# Refining a minibinder against ribosome-binding factor A

The target is ribosome-binding factor A from Fervidobacterium nodosum, a bacterial protein that helps the small ribosomal subunit mature.

Target sequence: MKQEYKLKMLESEIRKVLSEALMEMKDPNIDPMKSLITISRVEVSKDKRYADVYVSVLGDEAKRKDVVNYFEQKKGYFRTYVAKNIRMYTAPELRFKEDKGIEATVRIGQLLDSIKESQKGDDNK

Starting binder, a helical minibinder of 82 residues: SEEKIIQNLSGIALQLLNFLEDKKPDKEKLKAIKKEFKKQTKKAKKSGEVSKKIKRLKKLVKKLMKKAEKKLDKYYAKLASQ

The site spans several parts of the target. One helix offers a largely nonpolar face, including Ala104, Ile108, Leu111 and Leu112. A strand presents Ile37, Thr38 and Ser40, with Leu58 on a nearby loop, and another helix carries Arg15, Lys16 and Met23.

All structures and binding outcomes described here come from computation, and none has been measured. Each step makes one or more mutations in the template, the best design so far, and is judged against it.

## Step 1: Leu14Asp + Asn18Ile

Predicted affinity after Leu14Asp + Asn18Ile stands above that of the template. Both positions lie on the binder's first helix. Leu14 rests against the target's Ala104; Asp14 keeps that contact, adds Ile108 and forms a salt bridge with Arg107. Asn18 touches the target's Arg15 and hydrogen-bonds to the backbone of Ser40, whereas Ile18 lies against Thr38 and Ser40. The binder's Lys29 also gains contact with the target's Ser35.

The new charge pair and the nonpolar cover over the strand may both help, but their effects cannot be separated. Both mutations enter the template.

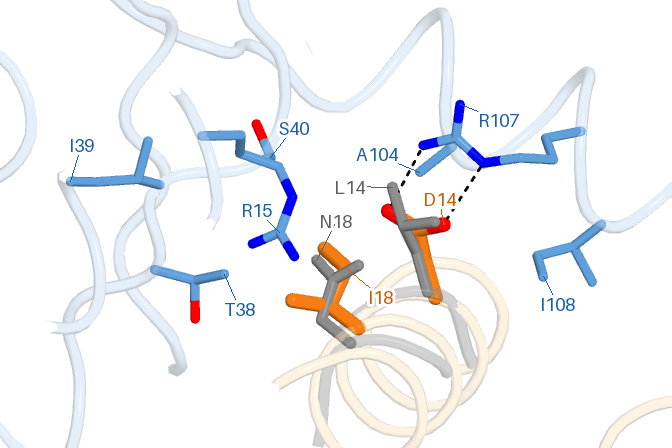
Leu14Asp + Asn18Ile, with old side chains in gray, new ones in orange and target residues, including Arg15, Thr38, Ser40 and Arg107, in blue. In every panel, a dashed line is a polar contact in that particular model; some don't hold up in repeat predictions, and the text doesn't count them.

## Step 2: Lys24Leu

If Lys24Leu were made, binding would be expected to suffer severely. Lys24 sits in the loop after the binder's first helix and leans on the target's Met23. Leucine might seem a natural partner for methionine, yet the variant cannot be placed reliably on the target, leaving no new contacts to explain the loss. The template keeps Lys24.

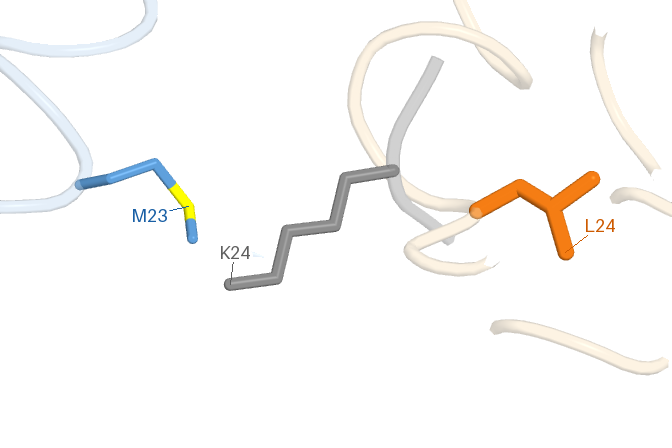
Lys24Leu beside the target's Met23.

## Step 3: Lys29Glu

The binder carrying Lys29Glu is predicted to underperform the template. From the binder's second helix, Lys29 hydrogen-bonds to the target's Thr38 and to the backbone of Ser35 and Ile37. Glu29 only grazes Ser35.

Lysine's long side chain ends in a group that can donate several hydrogen bonds. Glutamate is shorter and cannot donate to backbone carbonyls, which probably accounts for the loss. Lys29 stays.

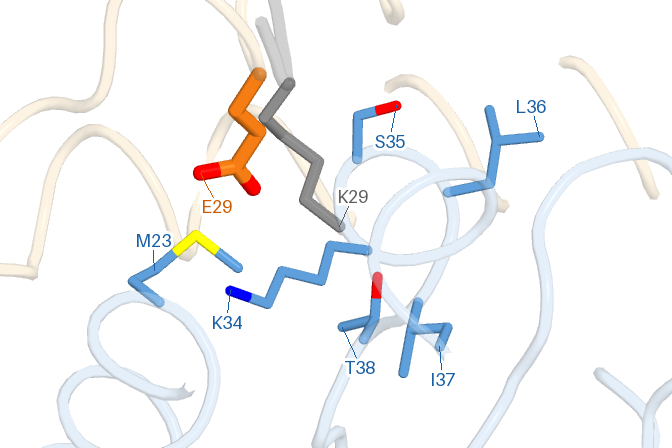
Lys29Glu with the target's Ser35, Ile37, Thr38 and their neighbors.

## Step 4: Lys55His

With Lys55His, the modelled association seems to hold. Lys55, on the binder's third helix, has no lasting contact with the target, and His55 merely brushes the target's Asp123. The position appears too peripheral for this exchange to matter, and the mutation is not carried forward.

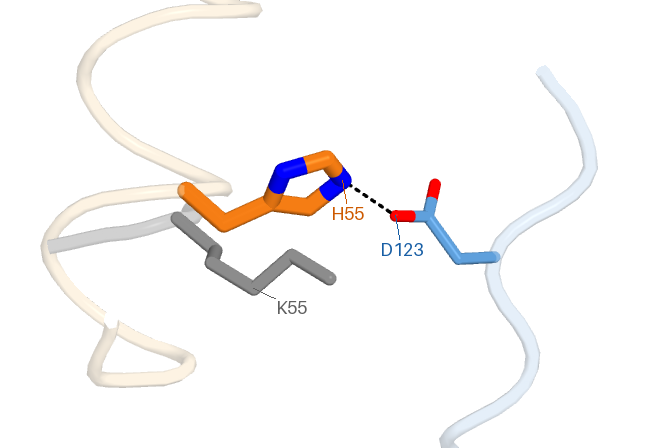
Lys55His near the target's Asp123.

## Step 5: Glu21Leu + Glu28His

Computed affinity after Glu21Leu + Glu28His falls below that of the template. Glu21, at the end of the binder's first helix, forms a salt bridge with the target's Arg15 and lies against Lys16. Leu21 has only faint contact with either. On the binder's second helix, position 28 skims the target's Ser35 both before and after.

Losing an acid beside two basic residues is the likelier cause, although the mutations are not tested separately. Neither is kept.

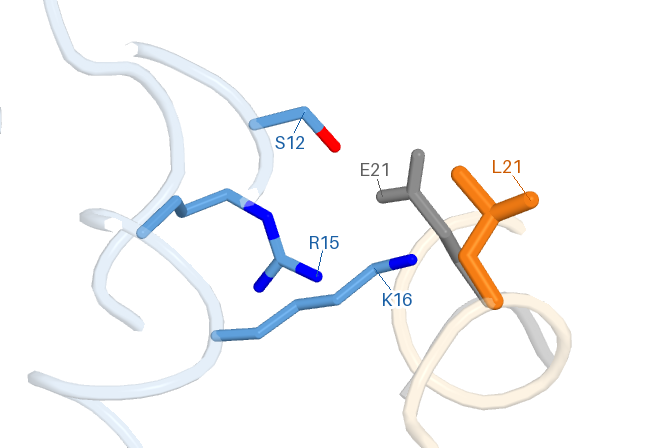
Glu21Leu with the target's Ser12, Arg15 and Lys16.

## Step 6: Lys29Asp + Ile33Val

Making Lys29Asp + Ile33Val would, by prediction, greatly compromise binding. On the template's second helix, Lys29 hydrogen-bonds to the target's Ser35, Ile37 and Thr38, while Ile33 just reaches the target's Leu58. The variant has no dependable bound arrangement.

Aspartate, like glutamate, cannot replace lysine as a donor, and the smaller valine could also alter the binder's own packing. The share of each is unknown, and both are discarded.

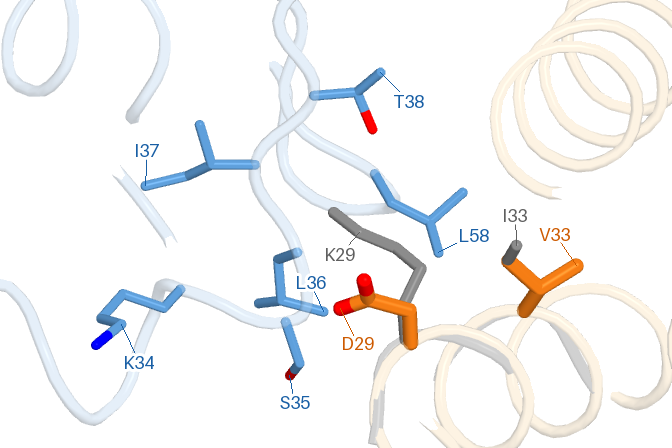
Lys29Asp + Ile33Val laid onto the template's pose, with target residues including Ser35, Ile37, Thr38 and Leu58.

## Step 7: Glu21His + Asp22Thr

Carrying Glu21His + Asp22Thr, the binder is expected to bind less well than the template. Its Glu21 and the adjoining loop residue Asp22 both form salt bridges with the target's Arg15. After mutation, His21 scarcely reaches the target's Lys16, and Thr22 makes no persistent contact.

As in step 5, removing negative charge here accompanies a loss, suggesting that Arg15 is best met by acidic side chains. The template retains both acids.

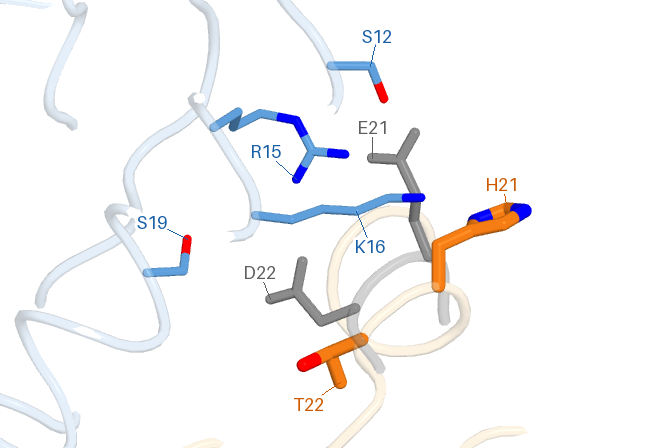
Glu21His + Asp22Thr with the target's Ser12, Arg15, Lys16 and Ser19.

## Step 8: Leu17Met + Lys29Val

With Leu17Met + Lys29Val, the predicted association deteriorates sharply. Leu17, on the binder's first helix, lightly touches the target's Ile108 and Leu111, while Met17 brushes only Ile108. Val29 still contacts the target's Ser35 but makes none of lysine's hydrogen bonds. The binder's Asp14 also loses contact with Ile108.

Valine is uncharged, so the missing hydrogen bonds offer a more general explanation for the position 29 results than charge reversal does. Met17 may add to the damage. Neither mutation is kept.

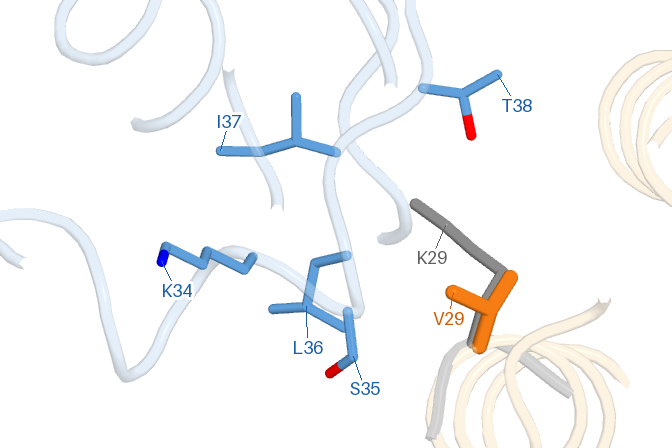
Lys29Val beside the target segment from Lys34 to Thr38.

## Step 9: Gln15His

Modelled affinity after Gln15His rises above that of the template. In the template's first helix, Gln15 lies against the target's Leu58. His15 keeps that contact and also settles against Thr38 and Ser56, hydrogen-bonding to both.

The histidine ring combines a flat packing surface with nitrogens that can pair with hydroxyl groups, which plausibly suits this partly polar patch. The gain comes even though the binder's Asp14 loses contact with the target's Ile108 and now lies near the like-charged Asp99. His15 joins the template.

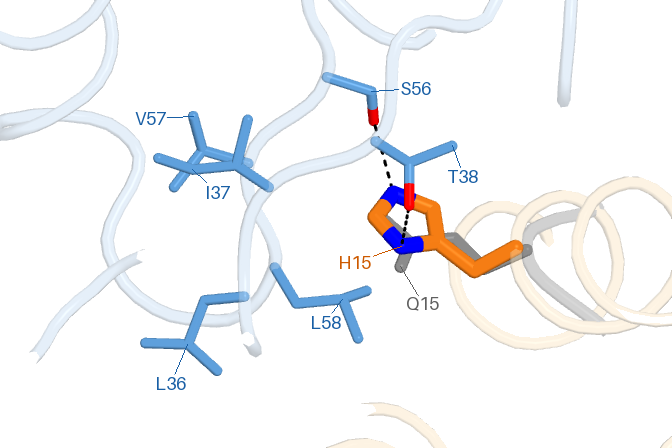
Gln15His among target residues including Thr38, Ser56 and Leu58.

## Step 10: Pro25Phe

If Pro25Phe were made, predicted binding would be about the same. Pro25, in the binder's loop, has no regular partner on the target, and Phe25 only grazes the target's Met23. The binder's Lys24 gains contact with the target's Glu20, while its Glu21 loses contact with the target's Lys16. The large ring apparently finds little surface to bury, and Pro25 stays.

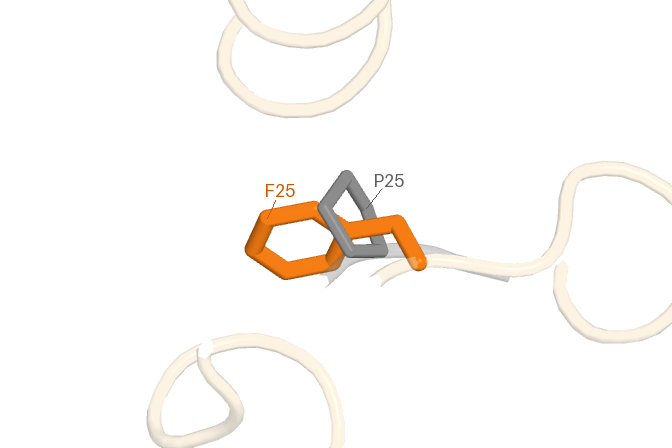
Pro25Phe, with no target residue close enough to be drawn.

## Step 11: Lys24Leu

The binder carrying Lys24Leu, now alongside His15, falls far short of the template in predicted binding. Lys24 again rests on the target's Met23, and the leucine variant again lacks a trustworthy placement. The improvement at position 15 does not make this mutation tolerable, so Lys24 remains.

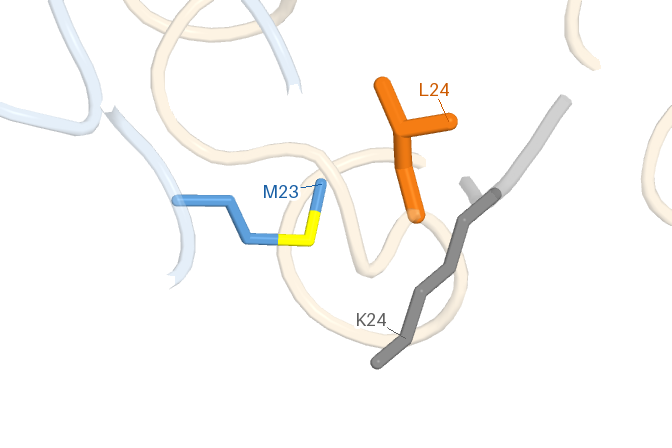
Lys24Leu laid onto the template's pose, beside the target's Met23.

## Step 12: Leu57His

With Leu57His, the computed association appears largely unchanged. On the binder's third helix, both leucine and histidine sit against the target's Leu112. A close approach of like charges, between the binder's Lys52 and the target's Lys16, disappears without evident benefit. The contact seems to tolerate a more polar side chain, but the template keeps Leu57.

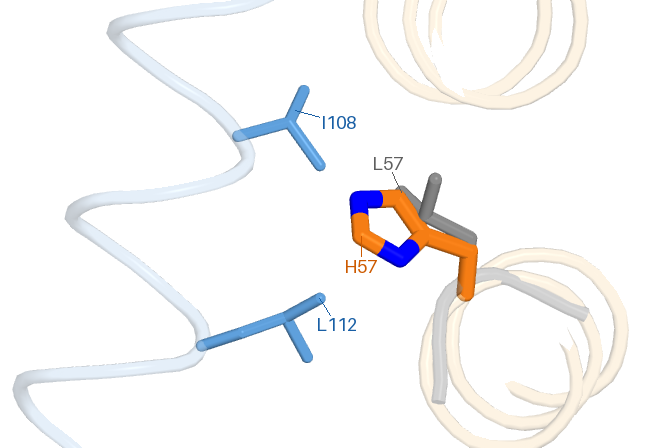
Leu57His with the target's Ile108 and Leu112.

## Step 13: Gln7Met + Leu57Val

Predicted affinity after Gln7Met + Leu57Val stands roughly level with that of the template. Gln7, on the binder's first helix, hydrogen-bonds to the backbone of the target's Lys100, whereas Met7 only skims Lys100, Gly101 and Thr105. The shorter Val57 hardly reaches the target's Leu112.

Elsewhere, the binder's Arg56 trades contact with the target's Lys116 for a salt bridge with Asp113, and its Leu60 picks up the target's Ile108. Gains and losses may cancel. Neither mutation is adopted.

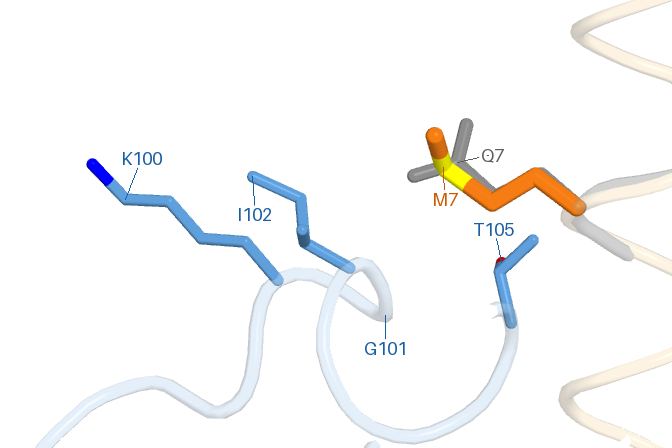
Gln7Met with the target's Lys100, Gly101, Ile102 and Thr105.

## Step 14: Gly11Met

Introducing Gly11Met would be expected to improve binding. Gly11, on the binder's first helix, has no side chain and makes only marginal contact with the target's Leu58. Met11 reaches across to lie against Leu58, Arg64 and Gly101.

A long, flexible, nonpolar side chain probably fills space that glycine leaves empty. Other contacts shift too: the binder's Gln7 gains the target's Gly101 and Ile102, its Ser10 replaces its Asp14 against the target's Ala104, and its Asp26 loses the target's Met23. Met11 enters the template.

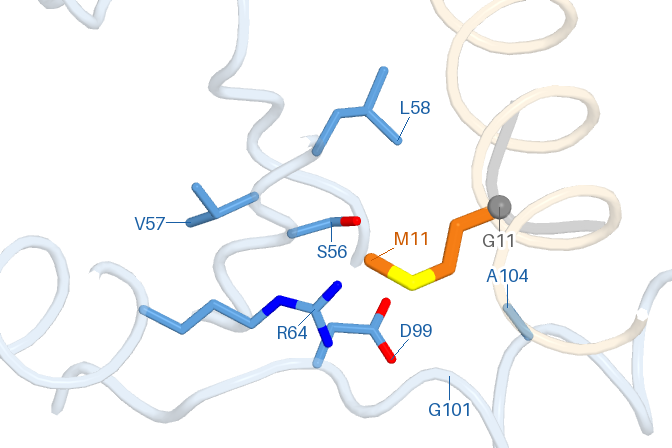
Gly11Met among target residues including Leu58, Arg64 and Gly101.

## Step 15: Lys24Leu

Carrying Lys24Leu as well as Met11, the binder is predicted to underperform the template by a wide margin. The template's Lys24 still touches the target's Met23, and the variant once more yields no credible bound structure. The same result on different templates points to the mutation itself, perhaps through an effect on the loop's shape, but the contacts do not reveal why. Lys24 is retained.

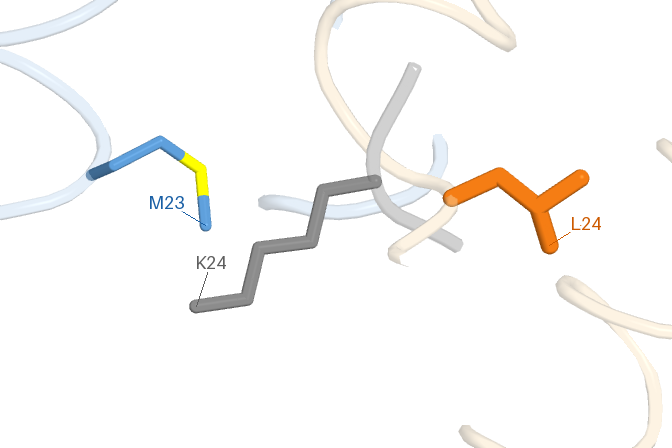
Lys24Leu next to the target's Met23.

## Step 16: Leu57Met

With Leu57Met, the modelled association seems to hold steady. Like leucine, Met57 on the binder's third helix contacts the target's Leu112, and it also reaches Ile108. The binder's Gln7 regains its hydrogen bond to the target's Lys100 backbone but loses Ile102, and the target's Ala104 passes from the binder's Ser10 back to Asp14. The extra reach brings no clear advantage, so Leu57 stays.

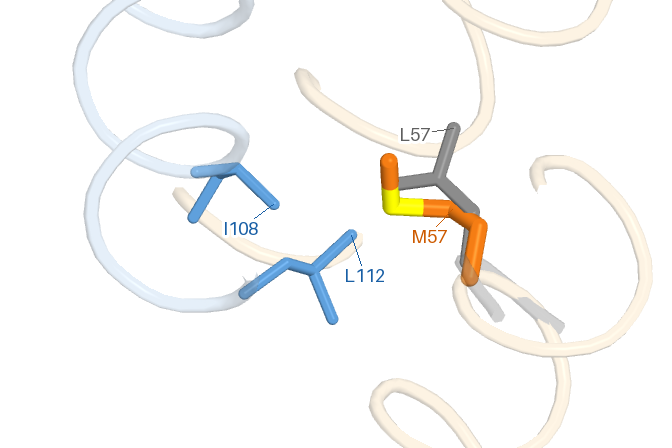
Leu57Met with the target's Ile108 and Leu112.

## The resulting design

The best design is the template from step 14, carrying Gly11Met + Leu14Asp + Gln15His + Asn18Ile. It is predicted to bind far better than the starting binder, and its interface is modelled with confidence.

Final sequence: SEEKIIQNLSMIADHLLIFLEDKKPDKEKLKAIKKEFKKQTKKAKKSGEVSKKIKRLKKLVKKLMKKAEKKLDKYYAKLASQ

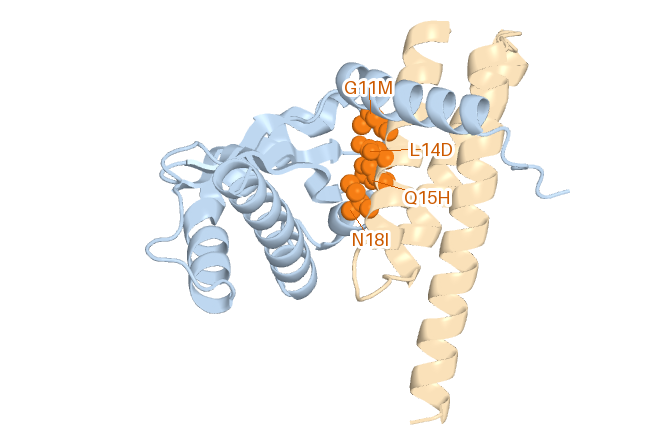
The whole final complex, with the target in pale blue, the binder in pale orange and the side chains that differ from the start as orange spheres.

## What this target wants from a binder

The predictions favor a first helix whose side chains match the mixed surface beneath it. That means a long nonpolar residue, methionine, at binder position 11 against the target's Leu58, Arg64 and Gly101, and histidine at 15 to hydrogen-bond with the target's Thr38 and Ser56. Aspartate at 14, facing the target's Arg107, and isoleucine at 18, over Thr38 and Ser40, are favored as a pair.

The binder's Ser10, Ala13, Leu17, Arg56, Leu57 and Leu60 cover the target's nonpolar helical face. Among these, position 57 accepts several side chains without predicted gain, and the mutations tried at the peripheral positions 25 and 55 also change little.

The predictions further favor keeping acids at binder positions 21 and 22 for the target's Arg15, lysine at 24 beside the target's Met23, and lysine at 29 as a long hydrogen-bond donor to the target's Thr38 and nearby backbone. They argue against removing those acids, placing leucine at 24, or giving position 29 an acidic or short nonpolar side chain.